Q: The target is a TonB C-terminal domain-containing protein from Arenimonas, and the binder is an antibody Fv. How does the starting design sit?

Target: MIAALLLTLATTAAPTGAAPIALVPPPVEQRQYEAWRESVATEACTPGPVSTPAPTYPSAALRHGDAGRVVLGLFVNRCGDVRDAWVAESSGHADIDRAAVRGARKWKTLPPPDGEATAMLRVPITFQFDPGP

Starting design: VH: EVQLQESGAELVRPGTSVKMSCKAAGYTFTKFDIGWVKQRPGHGLEWIGDIMPLEGLTNYNEKFKGKATLTADTSSSTAYMQLSSLTSEDSALYYCARENEYSIDALEYWGQGTLVTVSA VL: DIVMTQSPASLSASVGETVTITCRASENIYDYLTWYQQKQGKSPQLLVYNADTLAEGVPSRFSGSGSGTQFSLKINSLQPEDFGSYYCQHADDDTMTFGTGTKLEIK

Predicted structure:
Amino acid sequence: MIAALLLTLATTAAPTGAAPIALVPPPVEQRQYEAWRESVATEACTPGPVSTPAPTYPSAALRHGDAGRVVLGLFVNRCGDVRDAWVAESSGHADIDRAAVRGARKWKTLPPPDGEATAMLRVPITFQFDPGP
Amino acid sequence: EVQLQESGAELVRPGTSVKMSCKAAGYTFTKFDIGWVKQRPGHGLEWIGDIMPLEGLTNYNEKFKGKATLTADTSSSTAYMQLSSLTSEDSALYYCARENEYSIDALEYWGQGTLVTVSA
Amino acid sequence: DIVMTQSPASLSASVGETVTITCRASENIYDYLTWYQQKQGKSPQLLVYNADTLAEGVPSRFSGSGSGTQFSLKINSLQPEDFGSYYCQHADDDTMTFGTGTKLEIK
């Protein structure tokens, strides 16, 4: 389910963190990020049940009546821990987008599909006027 | 089990900088924001800013922009705050705190505080 | 920006009494209200989040209530360890504001 969608997102997601060309040695940040992602494939992690609680609805967004759908990209390790999260498609509201990212970082997702050490997921989240449980 | 250990007290001169640390243990460092809070004797609590440790993304209280710089080192599970251009107004107790699992509004675990004293 | 105002600023009470501390927000913050206790010389400790949810390990004599702009912390049957300062707090995604504080002293 999430794992199957994950495979699709991983093949279509562009690498984040492409940086402008530096005037001095190549940007260290891009190589550091790529090395870090490779290290996640072998990091120690503790398996556990899926846990994806809804992100907190920002109070400012509720006061203004802001609602919408945000699509997140998630990078997960072999235990389903979210190791990076970004906004793939904005809701049009910065506070909603930020709340979605902060919520999803705490998630434990399904592990990557058979044999994969990591995965990238594409996860839509809908914020409605009355926050439910 | 969750612990935030802050660095020791600092006695520093005006016009200098100080960098303090907040070492986290007992949880996955990159999953939760770290906030920083100032408390002067006899005063309440004042939010300085917070940091998302993985990306190093920060939010600052406007009053502390240019004064405070927040960073994090995921390899050592340590958050840092640097205060620059110190004045007597910067003498205070500085806490780091980790956000609550269920409510991002709440700071659940607090360090013991780093006392900074700025004196000529 | 949202302003958080507590009352009373200080309060004297005896062990065994019941006290109520209030917090007012300048705008609707729904139930996104947190309470902290700070004993003299110690770090703040989380008591209540989401207006009425007790944090782990907090005795049931504490209770939070309220929504919108008016909130209360009630302490039933005060114990000696309950004296200290109490702060309410709210945060949006990009700002955090503490209340003005309430000092609870032994009578």

A: All structures and outcomes here are computed, not measured. Numbering is sequential along each chain, and residues without a VH or VL label belong to the target. VH Asp33, VH Glu55 and VH Glu99 form salt bridges along a helical face bearing Arg102, Arg105 and Lys106, while VH Leu54 rests against Trp36 and Asp84. The VL loops cover the stretch from Thr56 to Arg63.

Q: What does the first step, VH p.Tyr102Thr + VL p.His90Asn, do?

A: It is predicted to be harmful. VH Tyr102 in CDR-H3 only grazes Thr56, whereas VL His90 in CDR-L3 hydrogen-bonds to Ser59. With smaller side chains at both, no reliable pose emerges, and neither edit can be blamed individually.

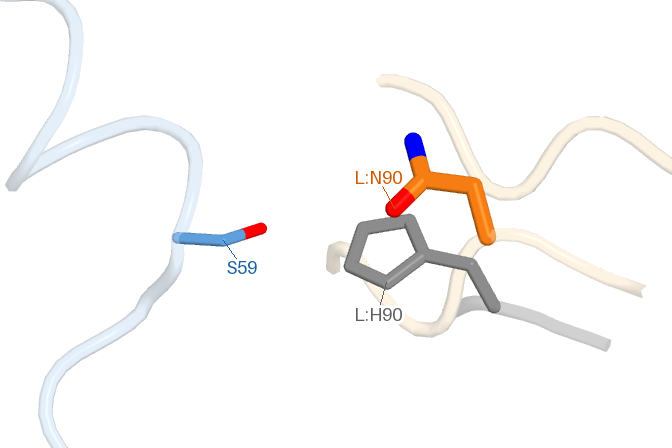
VL p.His90Asn beside target Ser59, with the old side chain gray, the new one orange and target residues blue. In every panel, a dashed line is a polar contact in that particular model; the text goes by what most predictions agree on, which may be fewer bonds.

Q: What about VL p.Tyr32Arg in CDR-L1?

A: The predicted effect is positive, and this becomes the parent sequence. Arginine keeps tyrosine's hydrogen bond to the Tyr57 backbone and its contact with Ser59, but gives up packing on Thr56, Tyr57 and Leu62. VH Asp33 gains a salt bridge to Arg105. A flexible hydrogen-bond donor may let the Fv settle better than a rigid ring does.

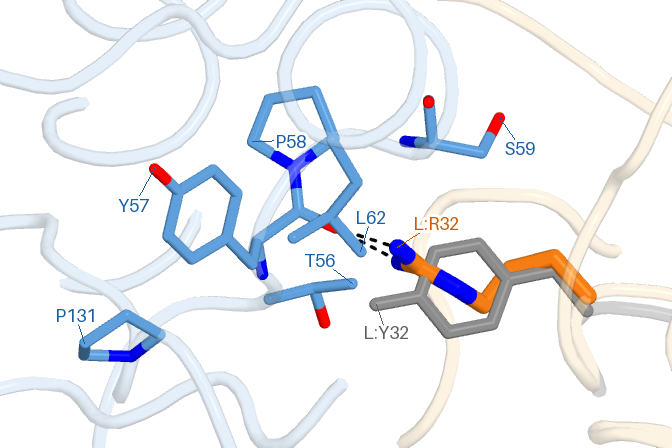
VL p.Tyr32Arg near target Thr56, Tyr57, Ser59 and Leu62.

Q: And VH p.Ile104Thr + VL p.Asp93Thr?

A: The pair is predicted to be harmless but brings no gain, so the parent sequence stays. In CDR-H3, VH Thr104 still touches Arg102 but loses the backbone hydrogen bond to it and the contact with Thr56. In CDR-L3, VL Thr93 trades a salt bridge with Arg98 for a hydrogen bond to the Asp95 backbone. Gains and losses may cancel.

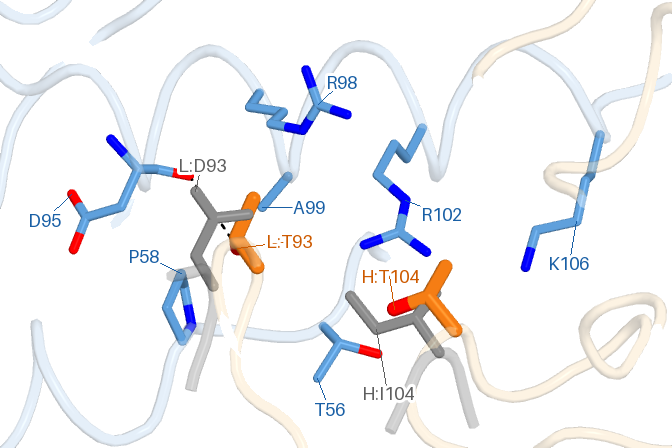
VH p.Ile104Thr + VL p.Asp93Thr among target Thr56, Asp95, Arg98 and Arg102.

Q: How does VH p.Glu55Trp + VL p.Arg32Ala fare?

A: Its predicted effect is strongly negative, with no dependable pose. Tryptophan cannot keep the salt bridge from VH Glu55 in CDR-H2 to Arg105, and alanine has no side-chain donor for the Tyr57 backbone. Either loss, or the added bulk, could be responsible.

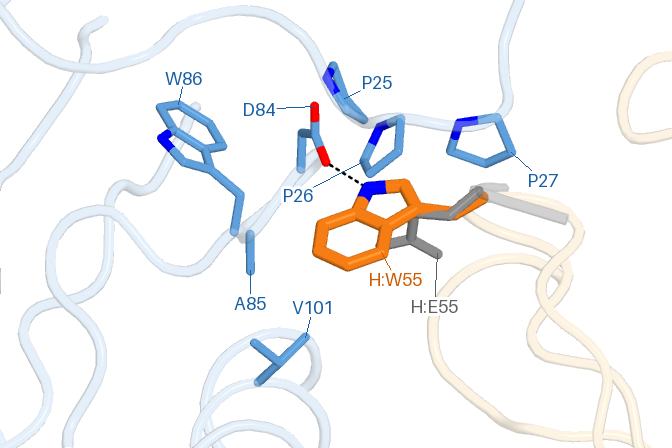
VH p.Glu55Trp near target Pro27, Asp84 and Trp86.

Q: What happens with VH p.Asp33Glu + VH p.Asn59Tyr?

A: Together they are predicted to be helpful, and both enter the parent sequence. In CDR-H1, the longer VH Glu33 bridges Arg98 and Arg102, where aspartate bridged Arg102 and Arg105. In CDR-H2, VH Tyr59 lies against Arg98, while asparagine had no lasting contact. An aromatic ring suits arginine's flat guanidinium group and aliphatic stem. VH Asn100 also gains a backbone hydrogen bond to Lys106.

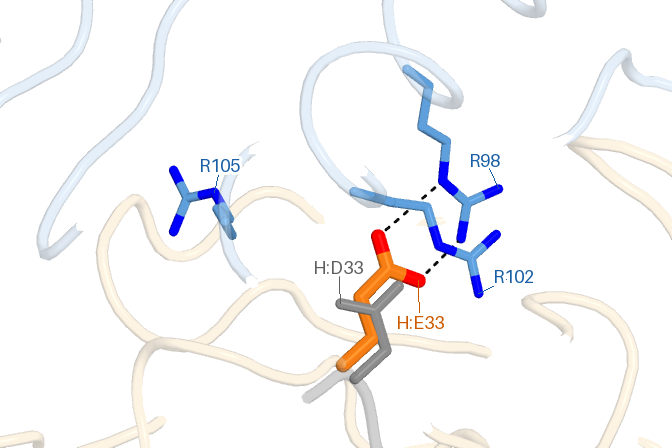
VH p.Asp33Glu with target Arg98, Arg102 and Arg105.

Q: What does the reversal VL p.Arg32Tyr do now?

A: It is predicted to be harmful. Tyrosine keeps the Tyr57 backbone bond and packs along Thr56 to Ser59, but VH Glu99 stops packing against Lys106 and VH Ile104 loses its backbone bond to Arg102. Extra local contact seems to come at the expense of CDR-H3.

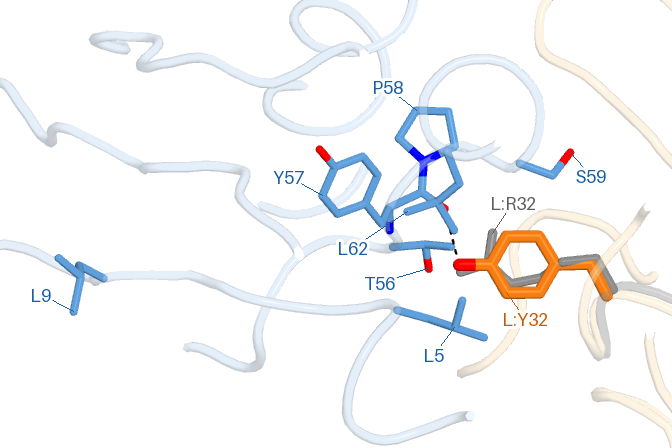
VL p.Arg32Tyr beside target Thr56, Tyr57, Pro58 and Ser59.

Q: And the reversal VH p.Tyr59Asn?

A: Here the predicted effect is negative. Asparagine hardly reaches Arg98, which the ring rests against. Because VH Glu33 stays in place, this step shows that the tyrosine makes its own contribution.

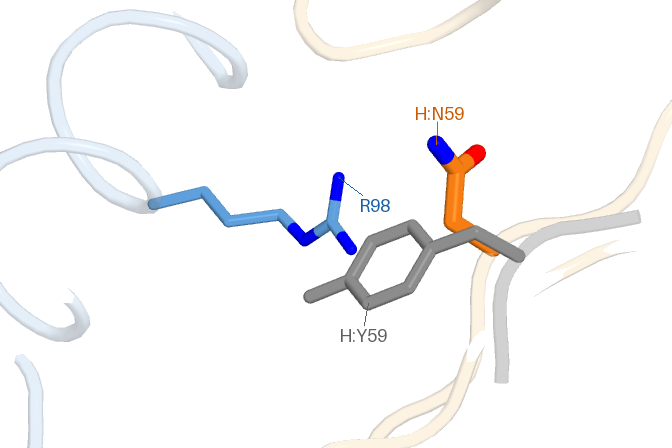
VH p.Tyr59Asn beside target Arg98.

Q: What about both reversals, VH p.Tyr59Asn + VL p.Arg32Tyr?

A: The combination is predicted to be very harmful, more so than either alone. With the ring on Arg98 removed and tyrosine back at VL 32, the pose becomes uncertain. Only VH Glu33 now differs from the start, so that edit seems insufficient by itself.

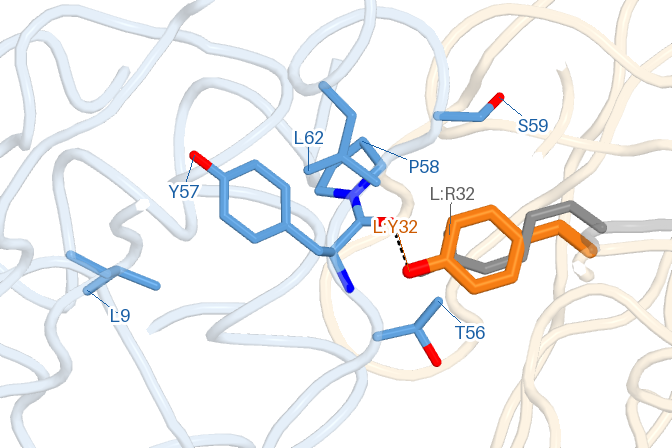
VL p.Arg32Tyr, one edit of the pair, near target Thr56, Tyr57 and Ser59.

Q: How does VH p.Tyr59Glu compare with the parent sequence?

A: The edit is predicted to be harmful. Glutamate does form a salt bridge with Arg98, but VL Asp93 loses its packing and backbone bond there, and VH Ile104 loses its backbone bond to Arg102. With acids already around Arg98, a ring probably offers more than another charge.

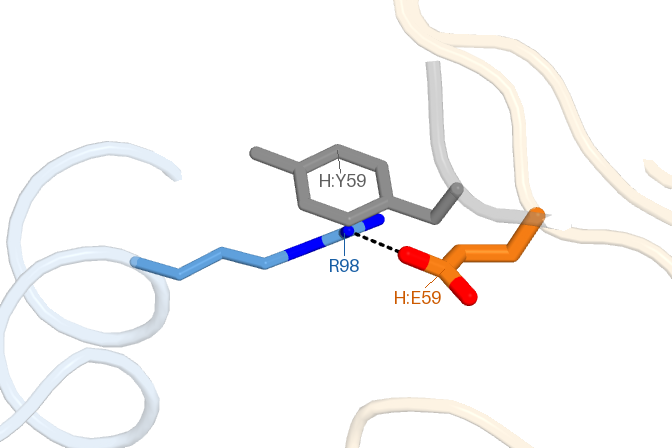
VH p.Tyr59Glu beside target Arg98.

Q: What comes of VH p.Ile104Phe + VL p.Asp93Glu?

A: The predicted effect is neutral, and neither is kept. Phenylalanine repeats isoleucine's contacts with Thr56, Ala99 and Arg102. VL Glu93 loses the salt bridge to Arg98 and hydrogen-bonds to the backbone of Asp95, close to that residue's like charge. The larger side chains appear to fit without adding anything.

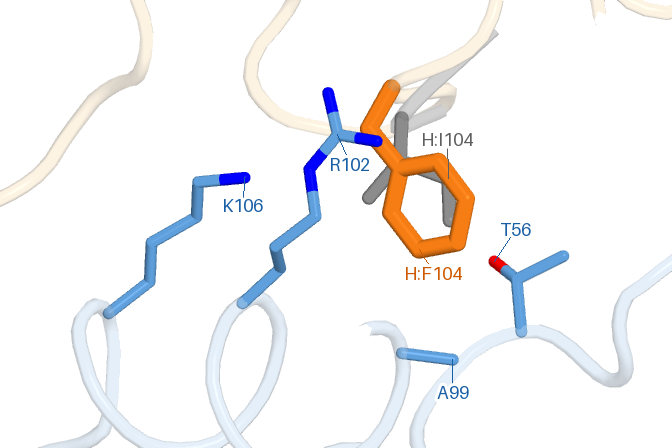
VH p.Ile104Phe among target Thr56, Ala99, Arg102 and Lys106.

Q: And VH p.Glu55Asp + VH p.Ile104Pro?

A: This step is predicted to be helpful and gives the new parent sequence. The shorter VH Asp55 keeps the Arg105 salt bridge without crowding the negative charge of Asp84. VH Pro104 lets go of Thr56 and Ala99 but retains the packing and backbone bond at Arg102. Less repulsion or a stiffer CDR-H3 could explain the gain; the edits are not tested separately.

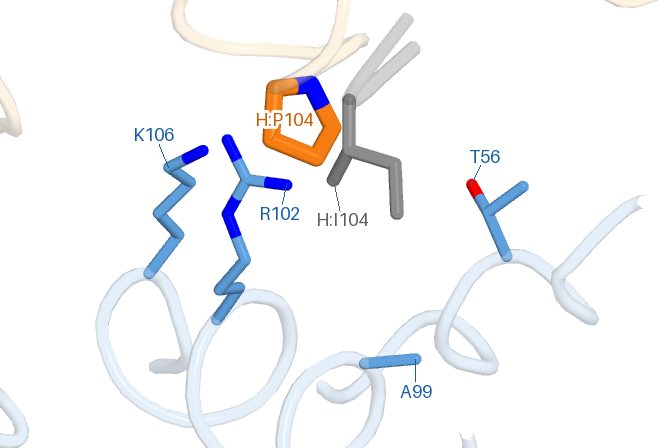
VH p.Ile104Pro near target Thr56, Ala99, Arg102 and Lys106.

Q: What does VH p.Leu54Lys in CDR-H2 do?

A: A strongly negative effect is predicted. Leucine sits against Trp36 and Asp84, whereas lysine leaves them and hydrogen-bonds with Arg83 and the Trp107 backbone. The pose moves, and VH Glu33 and VH Asp50 lose their salt bridges to Arg98. The leucine probably acts as a hydrophobic anchor that a charged side chain cannot replace.

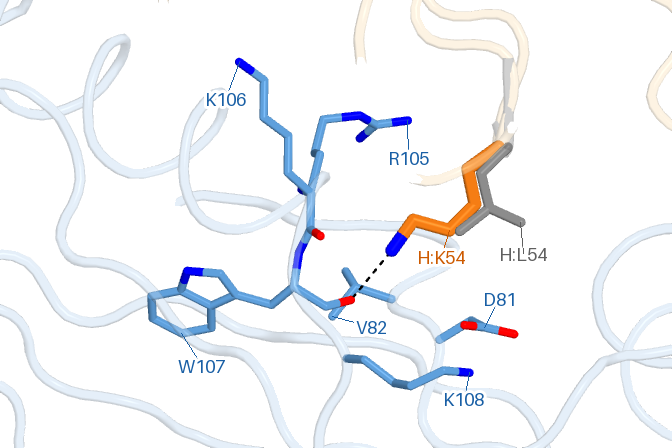
VH p.Leu54Lys near target Arg105, Lys106 and Trp107, with the old binder laid onto the new pose.

Q: How about VL p.Asp94Ser in CDR-L3?

A: It is predicted to be helpful and joins the parent sequence. Aspartate has no stable contact, and serine only brushes Arg98. Neighbouring VL Asp93 gains packing on Pro58 and Ala99, although the salt bridges from VH Asp55 to Arg105 and VH Glu99 to Arg102 disappear. The contacts do not clearly explain the gain; removing a charge from a run of aspartates may relax the loop.

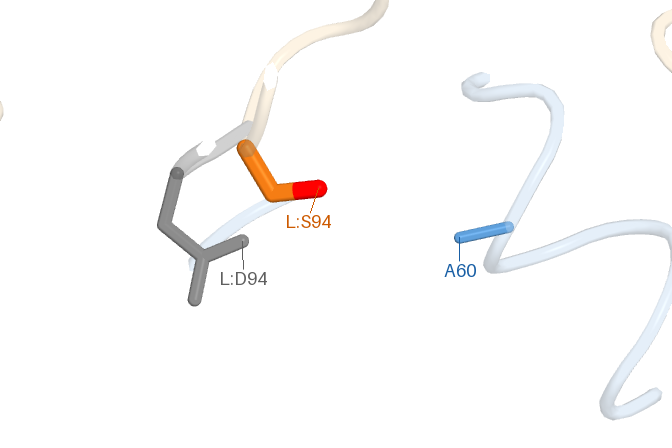
VL p.Asp94Ser near target Ala60.

Q: What is the outcome of VH p.Glu33Gln + VH p.Leu57Met?

A: The pair is predicted to be very harmful. VH Glu33 now bridges Arg98, Arg102 and Arg105, while neutral glutamine offers only hydrogen bonds to Arg98 and Arg102. VH 57 in CDR-H2 has no persistent contact as either residue. The lost charge is the likelier cause, though it is not isolated.

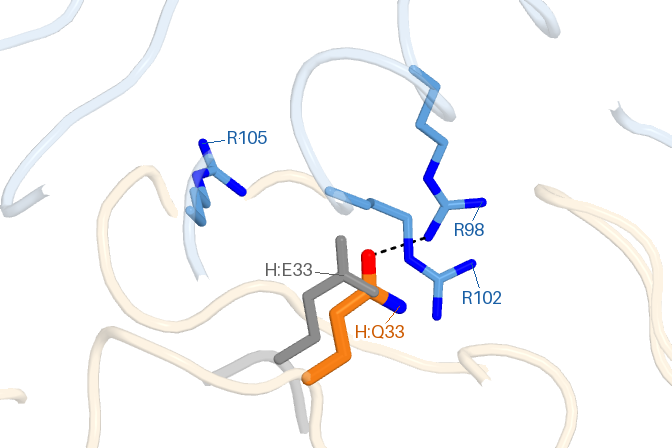
VH p.Glu33Gln with target Arg98, Arg102 and Arg105.

Q: And VL p.Asp92Gln + VL p.Asp93Met?

A: Their predicted effect is severely negative, leaving no trustworthy pose. VL Asp92 makes only glancing contacts, but VL Asp93 nestles against Pro58, Asp95, Arg98 and Ala99 and forms a salt bridge with Arg102. Threonine is tolerated at VL 93 in an earlier pair, so the trouble may be added bulk or the loss of both acids.

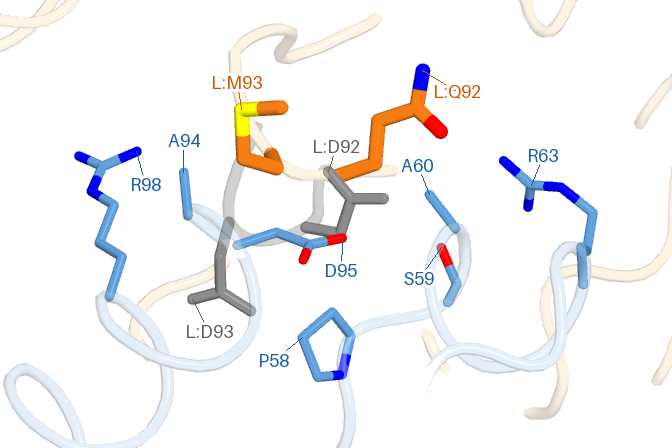
VL p.Asp92Gln + VL p.Asp93Met near target Pro58, Ser59, Asp95 and Arg98, with the variant laid onto the earlier pose.

Q: What does VL p.Tyr30Gly in CDR-L1 do?

A: It is predicted to be highly harmful. The ring covers Ser59 and Leu62, and glycine holds no contact. The Fv shifts, separating VH Leu54 from Trp36 and breaking the salt bridges from VH Glu33 to Arg105 and VH Glu99 to Lys106. The tyrosine seems to help orient the whole binder.

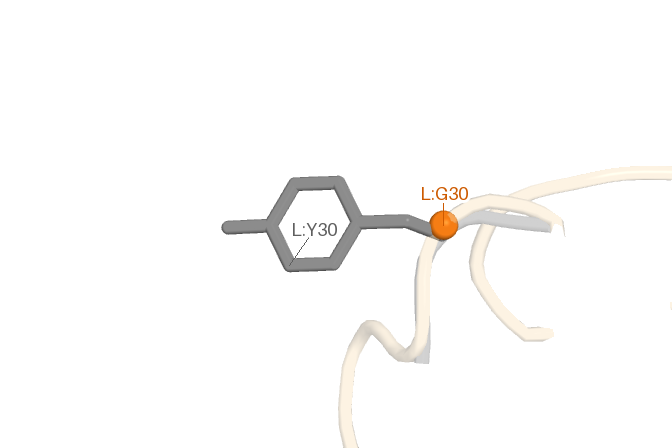
VL p.Tyr30Gly, with the old binder laid onto the new pose and no target residue close enough to draw.

Q: Which design is best overall?

A: The one carrying VH p.Asp33Glu + VH p.Glu55Asp + VH p.Asn59Tyr + VH p.Ile104Pro + VL p.Tyr32Arg + VL p.Asp94Ser. It is predicted to be far better than the start, with a confidently modelled interface.

Final design: VH: EVQLQESGAELVRPGTSVKMSCKAAGYTFTKFEIGWVKQRPGHGLEWIGDIMPLDGLTYYNEKFKGKATLTADTSSSTAYMQLSSLTSEDSALYYCARENEYSPDALEYWGQGTLVTVSA VL: DIVMTQSPASLSASVGETVTITCRASENIYDRLTWYQQKQGKSPQLLVYNADTLAEGVPSRFSGSGSGTQFSLKINSLQPEDFGSYYCQHADDSTMTFGTGTKLEIK

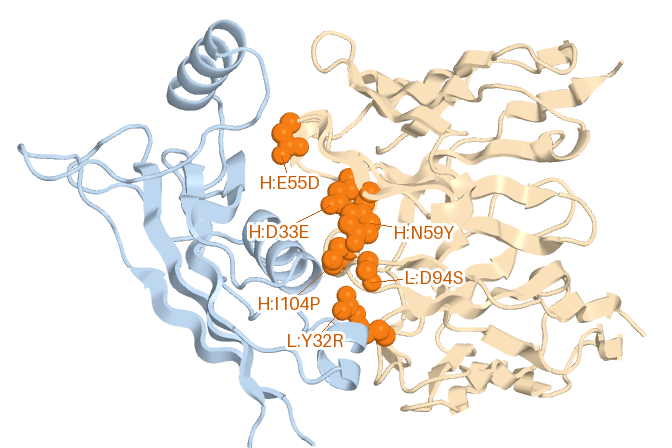
The whole final complex, with the target pale blue, the binder pale orange and side chains that differ from the start as orange spheres.

Q: So what does this target want from a binder?

A: The predictions favor acids facing the basic helix: VH Glu33 amid Arg98, Arg102 and Arg105, supported by VH Asp50 at Arg98, VH Glu99 at Lys106 and VL Asp93 at Arg102. They also favor packing side chains around those charges, with tyrosine at VH 59 on Arg98, leucine at VH 54 on Trp36, and tyrosine at VL 30 on Ser59 and Leu62. At VL 32 they prefer arginine bonded to the Tyr57 backbone, despite the like charge of nearby Arg102. Serine is favored over aspartate at VL 94, and VH 104 accepts varied side chains, with proline favored in combination with VH Asp55.

The predictions disfavor lysine at VH 54, glycine at VL 30, and asparagine or glutamate at VH 59. On the weaker evidence of paired edits, they also argue against neutralizing VH 33, replacing VL His90, or putting bulky neutral residues at VH 55 or at VL 92 and VL 93.